Researcher: The target is a YbaB/EbfC family nucleoid-associated protein from Bacillus.

Target sequence: MNESRFEKLRSDVFSYFNNEEFEPIEVTEKELVTLTIDENFQVKNLSIQANTNSFDIYQLEKGLIVAFNKAVQKVADLHGKRLSETILKNRSN

Starting nanobody, numbered straight along the chain: QVQLVESGGGLVQAGGSLRLSCAASGRTFRILLMGWFRQAPGKERESVAAIEMYEGITHYADSVKGRFTISRDNSKNTVYLQMNSLKPEDTAVYYCAAIFFGGPGGGGAQEYWGQGTQVTVSS

Here is the predicted structure of the unmutated complex.
Amino acid sequence: MNESRFEKLRSDVFSYFNNEEFEPIEVTEKELVTLTIDENFQVKNLSIQANTNSFDIYQLEKGLIVAFNKAVQKVADLHGKRLSETILKNRSN
Amino acid sequence: QVQLVESGGGLVQAGGSLRLSCAASGRTFRILLMGWFRQAPGKERESVAAIEMYEGITHYADSVKGRFTISRDNSKNTVYLQMNSLKPEDTAVYYCAAIFFGGPGGGGAQEYWGQGTQVTVSS
Repeated sequence: MNESRFEKLRSDVFSYFNNEEFEPIEVTEKELVTLTIDENFQVKNLSIQANTNSFDIYQLEKGLIVAFNKAVQKVADLHGKRLSETILKNRSN
Repeated sequence: QVQLVESGGGLVQAGGSLRLSCAASGRTFRILLMGWFRQAPGKERESVAAIEMYEGITHYADSVKGRFTISRDNSKNTVYLQMNSLKPEDTAVYYCAAIFFGGPGGGGAQEYWGQGTQVTVSS
């Protein structure tokens, strides 16, 4: 009987979040904004590489929005991919 | 903040088919897993089928392999359980469960359960 199948999958998910080693993800938008984001969707570092003599706040605001949205999507995709790989690995064992 | 609503249960004769649905609503960021459990009177709750929502990887209890199929529609945050060749032994309350990534400031996965839907298979 495989009555604990979902419980095994549930355990894999919680173990994944507790035991996986995550490196920060770095996103750079148009050589203007670089940010790093962790596995919990927390921004860890933000660096602005705008020209100090000429600064377009509108372009910076746009760049920040794009960079943050890209970073969030990359973290989400990482979790989906790695969780699927974990499930597949445990299925073959 | 997340609600799971099962539907599609009912009474069916042995050999018949039913299709269960489970829709997730409320504030969700990403559902990681959804699955079906069942509990017959006097018996322990058992897992039936599960699907990983990102890649669509499926798992089934041995007792239902070849007869039940789990599928997903990510655009509706919904999973389905197609139950064919039903037997009286399949009679149970069927529960949907989901694991999703926590909300803003959330620390990892959170688990939610539906209220259940009755499936009765008459001989």

Both the structures and the binding effects discussed here are computed, not measured; however plausible, they are only predictions.

Researcher: The first round makes two mutations in CDR3: F to P at position 101 and A to V at position 109. What do they do?

Modeller: Together they are predicted to be neutral, so the working design stays as it is. Neither the starting nanobody nor the variant gets a placement on the target that can be trusted. There are no dependable contacts to compare, and the structures can't explain the result.

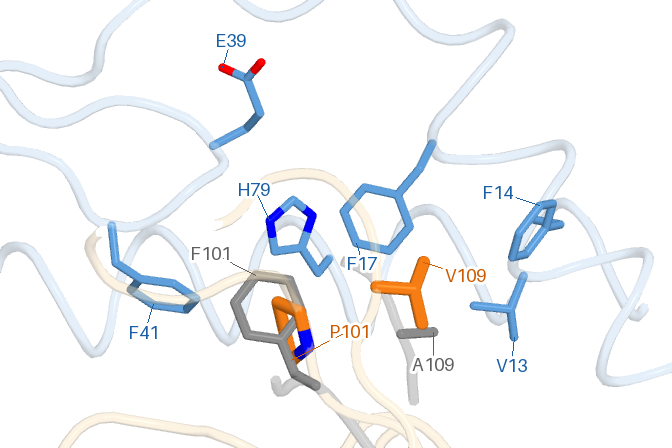
Close-up of F to P at position 101 and A to V at position 109, with the old side chains in gray, the new ones in orange and target residues such as F14, F17 and F41 in blue. Only one of the repeated predictions is pictured each time, with dashes for its possible hydrogen bonds; the text counts only contacts that most of the models share.

Researcher: Next come F to L at position 29, in CDR1, and F to L at position 101, in CDR3.

Modeller: This pair is predicted to be beneficial, and both mutations are carried forward. The complex now has a readable pose. In it, the binder's L101 sits among the target's F17, F41, A76 and H79, while L29 has no lasting contact. A compact, greasy leucine plausibly suits that largely nonpolar patch, but the round doesn't separate the two changes.

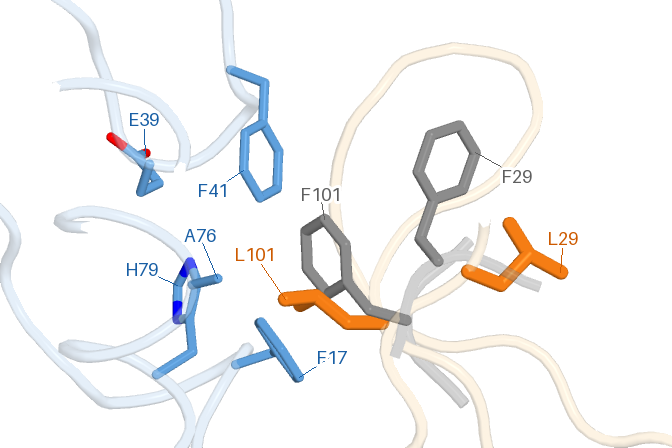
F to L at positions 101 and 29, shown with target residues F17, F41, A76 and H79.

Researcher: With L29 and L101 in place, what about Y to K at position 54, in CDR2, and G to Y at position 108, in CDR3?

Modeller: The variant ranks lower and is dropped. In the working design, Y54 lies against the target's G80 and K81, and G108 only grazes F17 and N40. With both mutations the pose is no longer reliable, so the new contacts are unknown. One likely factor is charge: K54 would bring a positive group towards the target's own K81.

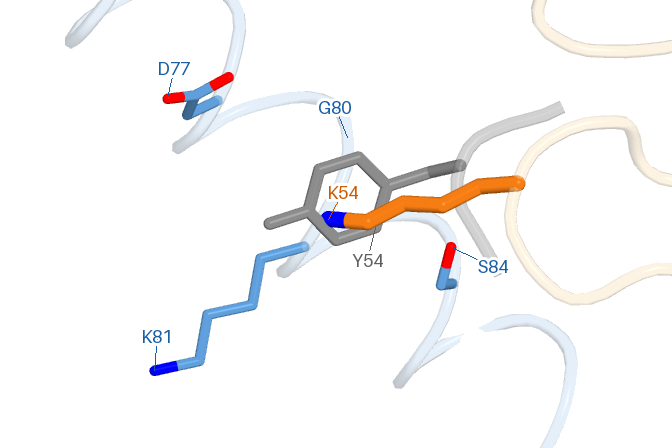
Y to K at position 54, shown with target residues D77, G80, K81 and S84.

Researcher: Now two CDR3 mutations: A to T at position 97 and L to R at position 101.

Modeller: They are predicted to weaken binding, so A97 and L101 stay. A97 has only a glancing contact with the target's F6, whereas L101 fills the patch formed by F17, F41, A76 and H79. The variant has no dependable pose. An arginine at 101 would probably pay a price for placing its charge among those mostly nonpolar side chains.

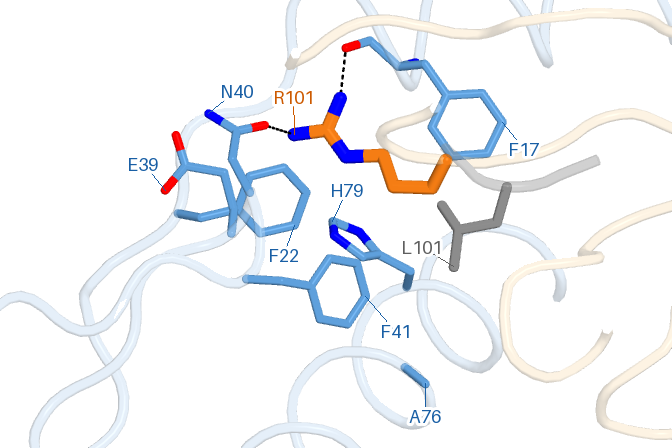
L to R at position 101, shown with target residues F17, F41, A76 and H79.

Researcher: The next round stays in CDR1, with R to K at position 30 and L to I at position 33.

Modeller: The modelled interaction is about as strong as before, and neither mutation is adopted. R30 has a salt bridge with the target's D77 and touches A76; K30 keeps both and adds G80. L33 rests on L9, while I33 reaches F6, L9 and V13. Elsewhere, Y60 and D62 gain polar contacts with R5, and A109 loses F14. The likely reason for so little change is that both swaps preserve the character of the side chain, one positive and one greasy.

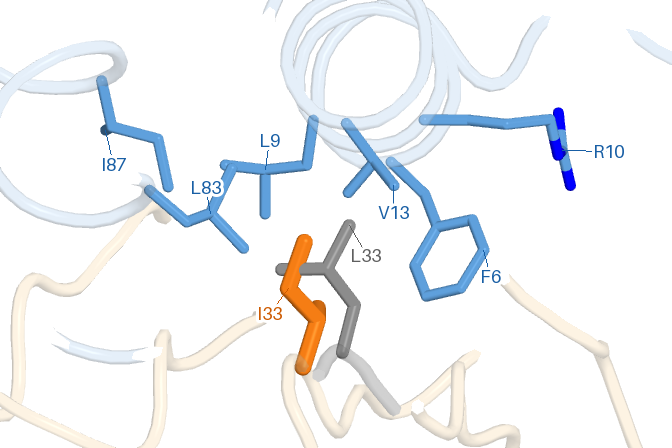
L to I at position 33, shown with target residues F6, L9 and V13.

Researcher: Then three at once: A to T at position 50, in CDR2, with L to M at position 101 and A to L at position 109, both in CDR3.

Modeller: That combination is expected to reduce affinity, and the working design is unchanged. Before the mutations, A50 brushes F6 and L9, L101 occupies its patch around F17 and A76, and A109 sits against F14 and F17. Afterwards no pose is trustworthy. M101 and L109 are still greasy, so loss of nonpolar character there is not an obvious cause, and the contacts don't show which change does the harm.

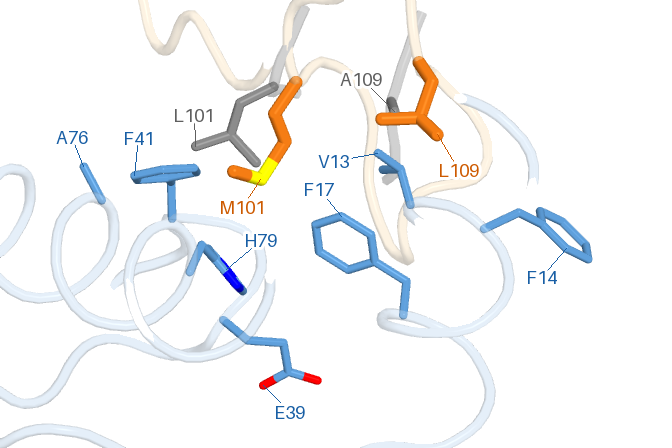
L to M at position 101 and A to L at position 109, shown with target residues F14, F17, A76 and H79.

Researcher: How about I to K at position 57, in CDR2, with G to S at position 107, in CDR3?

Modeller: This one is predicted to be deleterious and is not kept. I57 nestles against the target's I87 and L88, and G107 scarcely meets N40. The mutated complex has no reliable placement. Putting a charged lysine where isoleucine meets two greasy residues is a plausible reason, though G107S changes at the same time.

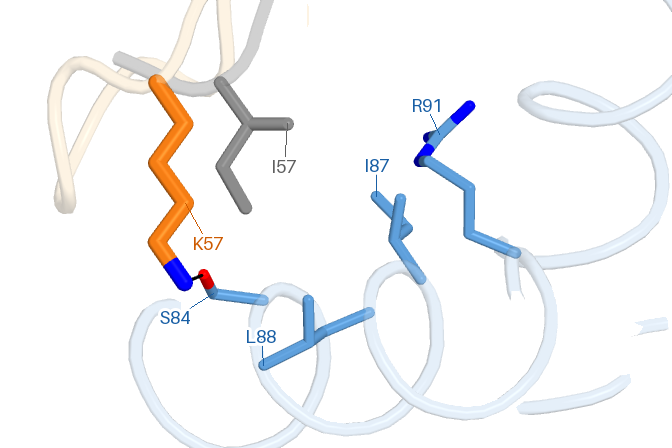
I to K at position 57, shown with target residues S84, I87, L88 and R91.

Researcher: The following round combines G to R at position 35, in CDR1, H to W at position 59, in CDR2, and A to P at position 109, in CDR3.

Modeller: The trio ranks higher, and all three mutations join the working design. H59 contacts R5, L9 and R91, with a hydrogen bond to R91; W59 gives that up and lies against M1, F6, L9 and I87 instead. P109 keeps A109's contacts with F14 and F17. R35 now touches R10, a pairing of like charges that should not help in itself. The broad, greasy tryptophan is a likely contributor, but the trio isn't separated. Elsewhere, S47 gains hydrogen bonds to E3 and L29 reaches V72, while F37 loses F6.

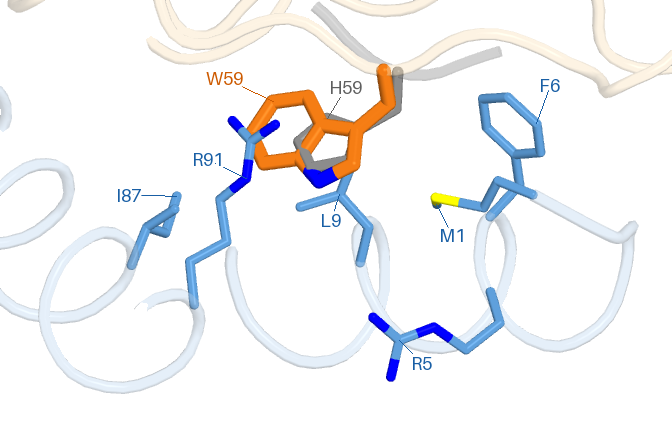
H to W at position 59, shown with target residues M1, F6, L9, I87 and R91.

Researcher: From there, try L to R at position 32, in CDR1, plus I to Y at position 57 and W to R at position 59, both in CDR2.

Modeller: Predicted binding weakens severely, and none of the three is kept. L32 rests on L83, I57 on L88 and R91, and W59 on M1, F6, L9 and I87. The variant has no dependable pose. Two new arginines in place of greasy side chains probably cost a good deal, though the effect of Y57 can't be read separately.

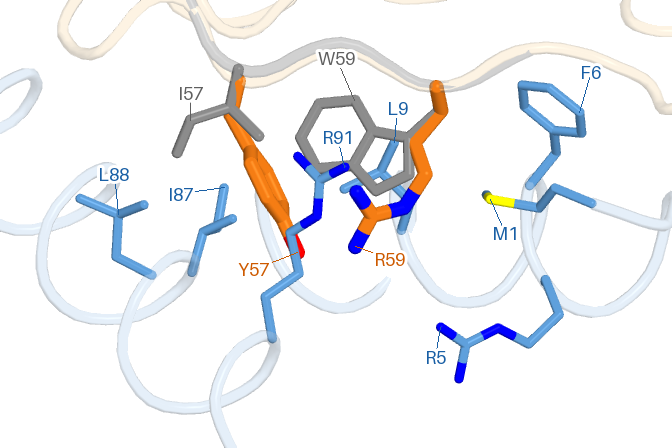
W to R at position 59 and I to Y at position 57, laid onto the earlier design's pose with target residues M1, F6, L9, L88 and R91.

Researcher: What happens with E to W at position 52, in CDR2, and I to F at position 99, in CDR3?

Modeller: The variant ranks far lower, so E52 and I99 remain. E52 has a hydrogen bond to the target's S84 and also touches I87; I99 sits on V13 and F14. The new arrangement can't be modelled with confidence. Tryptophan is bulkier than glutamate and lacks its charge, so losing the polar contact with S84 may matter, but I99F could share the blame.

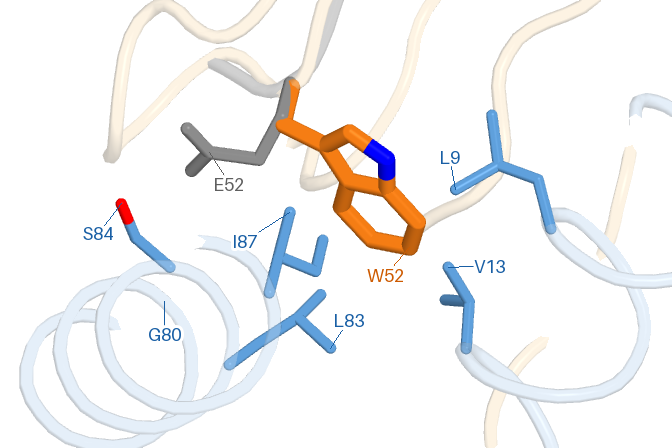
E to W at position 52, laid onto the earlier design's pose with target residues S84 and I87.

Researcher: And E to L at position 55 with T to W at position 58, both in CDR2, together with I to K at position 99?

Modeller: Strongly deleterious, according to the prediction, so all three are rejected. E55 lies against S84, T58 uses its backbone for a hydrogen bond to R91, and I99 meets V13 and F14. No trustworthy pose survives. A lysine charge facing V13 and F14 is a reasonable suspect, but the round can't clear or convict the other two.

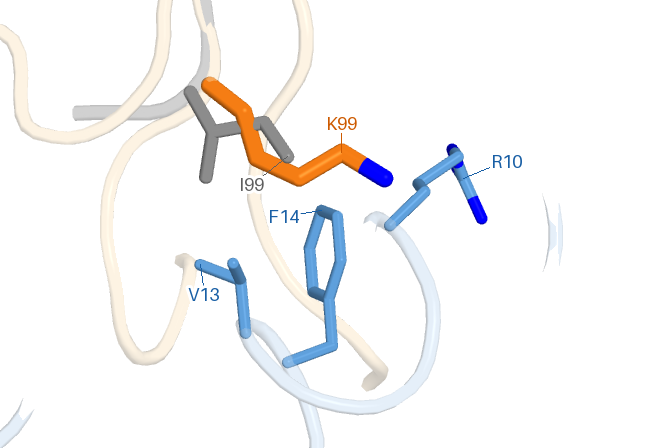
I to K at position 99, laid onto the earlier design's pose with target residues R10, V13 and F14.

Researcher: Position 99 returns with I to F, this time beside G to E at position 107.

Modeller: Affinity is expected to fall, and the working design holds. F99 still rests on V13 and F14, just as I99 does, and position 107 has no lasting contact before or after. The visible losses are elsewhere: L29 leaves V72, W59 leaves M1, and Y60 loses a backbone-to-backbone hydrogen bond with M1. The larger phenylalanine may shift the fit, but that is only an inference.

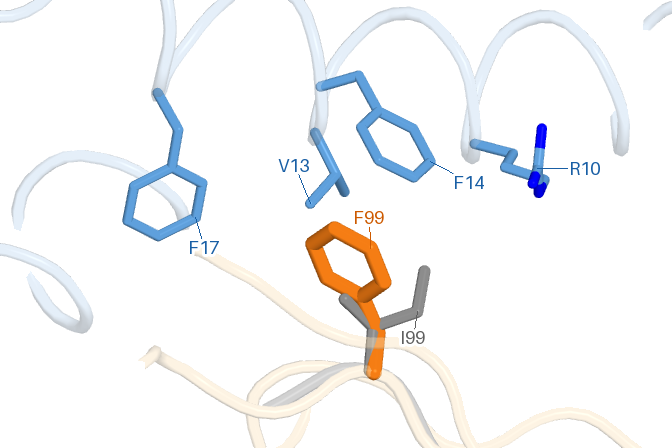
I to F at position 99, shown with target residues V13, F14 and F17.

Researcher: Now T to I at position 28, in CDR1, with E to L at position 55, in CDR2.

Modeller: The modelled interaction gets stronger, and I28 and L55 are both carried forward. The contacts hardly explain it. Position 28 has no steady contact with either residue, L55 touches S84 just as E55 does, and E52 even loses its contact with I87. This also shows that E55L can be tolerated, despite its place in an earlier losing set.

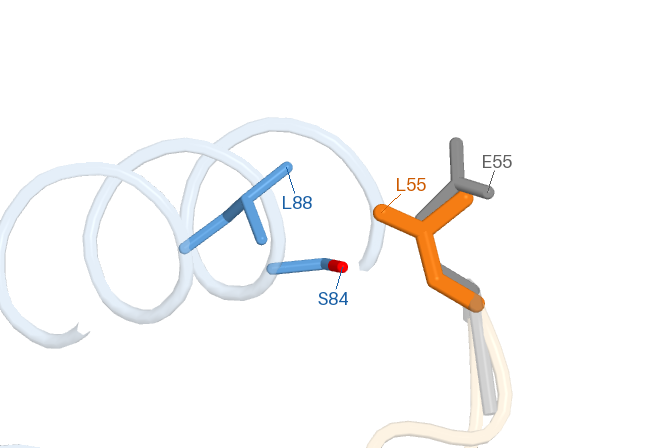
E to L at position 55, shown with target residues S84 and L88.

Researcher: Two CDR1 leucines change next: L to Q at position 29 and L to S at position 32.

Modeller: Together they are predicted to be highly deleterious, so both leucines stay. L29 lies against F41, V72 and A76, and its backbone has a hydrogen bond to Q73; Q29 merely grazes Q73 and A76. L32 reaches V13, F17 and L83, while S32 keeps only F17. R30 also loses its salt bridge with D77. Swapping two greasy side chains for polar ones likely strips away much of the nonpolar contact.

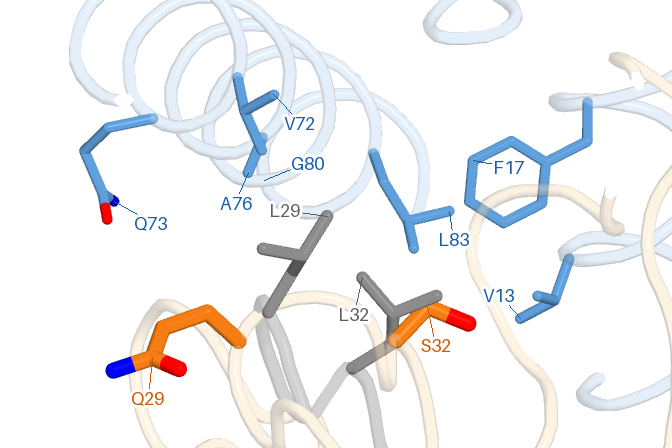
L to S at position 32 and L to Q at position 29, shown with target residues V13, F17, V72, A76 and L83.

Researcher: Suppose position 29 goes from L to W instead, with A to G at position 50 and P to L at position 109.

Modeller: Binding is predicted to weaken greatly, and the working design is kept. L29 has the contacts just described, A50 sits on F6, and P109 on F14 and F17. The variant's pose is unreliable. W29 is greasy but much larger than leucine, so size may be the problem there; the other two changes leave that unproven.

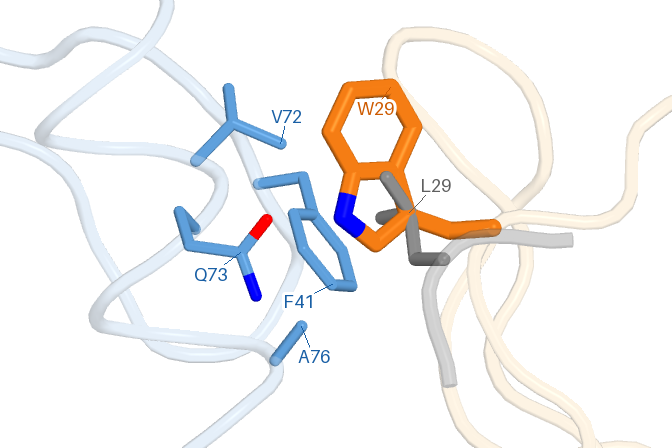
L to W at position 29, shown with target residues F41, V72, Q73 and A76.

Researcher: What about R to I at position 35 and P to G at position 109?

Modeller: This pair falls far down the ranking and is discarded. I35 still touches R10 and removes the like charge, which ought to help if anything. G109, however, only skims F14 and F17, where P109 sits firmly. Losing that greasy contact is the likelier cause, though L29 also loses its hydrogen bond to Q73, and the two mutations aren't tested apart.

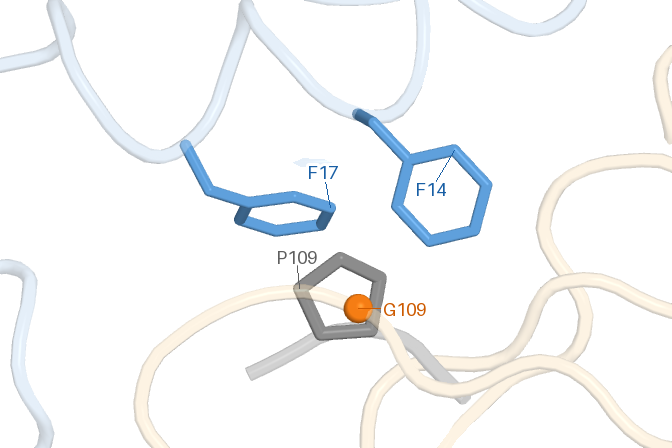
P to G at position 109, shown with target residues F14 and F17.

Researcher: And A to I at position 50, with I to E at position 99 and L to P at position 101?

Modeller: Affinity is expected to drop sharply, so none is adopted. A50 rests on F6, I99 on V13 and F14, and L101 on F17, A76 and H79. With the mutations, no pose can be trusted. A negative charge at 99, facing two greasy residues, is a probable contributor, but any of the three could matter.

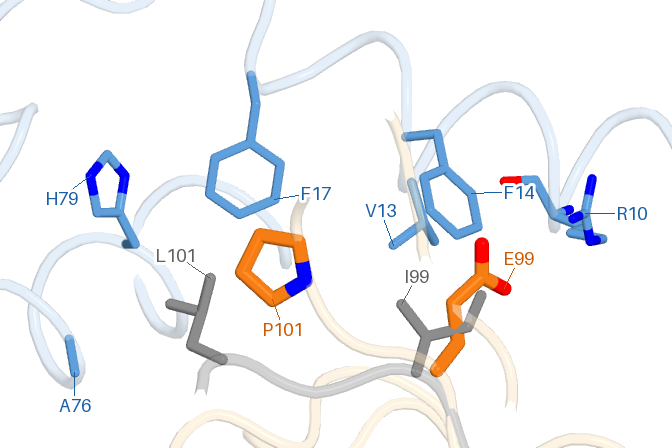
I to E at position 99 and L to P at position 101, laid onto the earlier design's pose with target residues V13, F14, F17, A76 and H79.

Researcher: Where does that leave the working design?

Modeller: The best design overall is the one carrying I28, L29, R35, L55, W59, L101 and P109. It is predicted to bind far better than the start, with moderate confidence in its interface.

Final design: QVQLVESGGGLVQAGGSLRLSCAASGRILRILLMRWFRQAPGKERESVAAIEMYLGITWYADSVKGRFTISRDNSKNTVYLQMNSLKPEDTAVYYCAAIFLGGPGGGGPQEYWGQGTQVTVSS

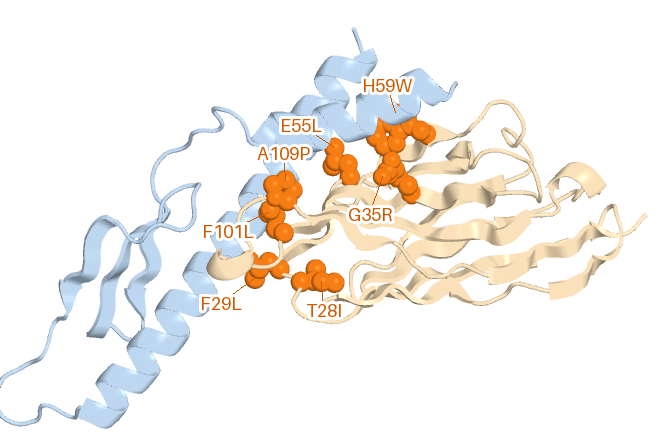
The whole final complex, with the target in pale blue, the binder in pale orange and the side chains that differ from the start as orange spheres.

Researcher: So what does this target want from a binder?

Modeller: The predictions favor a greasy core edged with a few polar contacts. Every round combines mutations, so these lessons are tendencies.

In CDR1, leucine suits 29 and 32, facing F41, V72 and A76, and V13, F17 and L83. Position 33 accepts leucine or isoleucine. Position 30 wants a positive charge for D77, from arginine or lysine.

In CDR2, W59 covers M1, F6, L9 and I87, and I57 meets L88 and R91. Y54 and E52 are best kept near S84, and small A50 beside F6; every set that replaces one of them ranks lower. L55 is acceptable.

In CDR3, I99, L101 and P109 cover V13, F14, F17, A76 and H79. Sets that put charge at 99 or 101 do badly, but so do some with greasy replacements, so shape seems to count too.

Avoid charged side chains in this core, and bulky swaps at 29. R35 remains an open question: it sits near R10 with like charge, yet the only set that removes it also changes P109.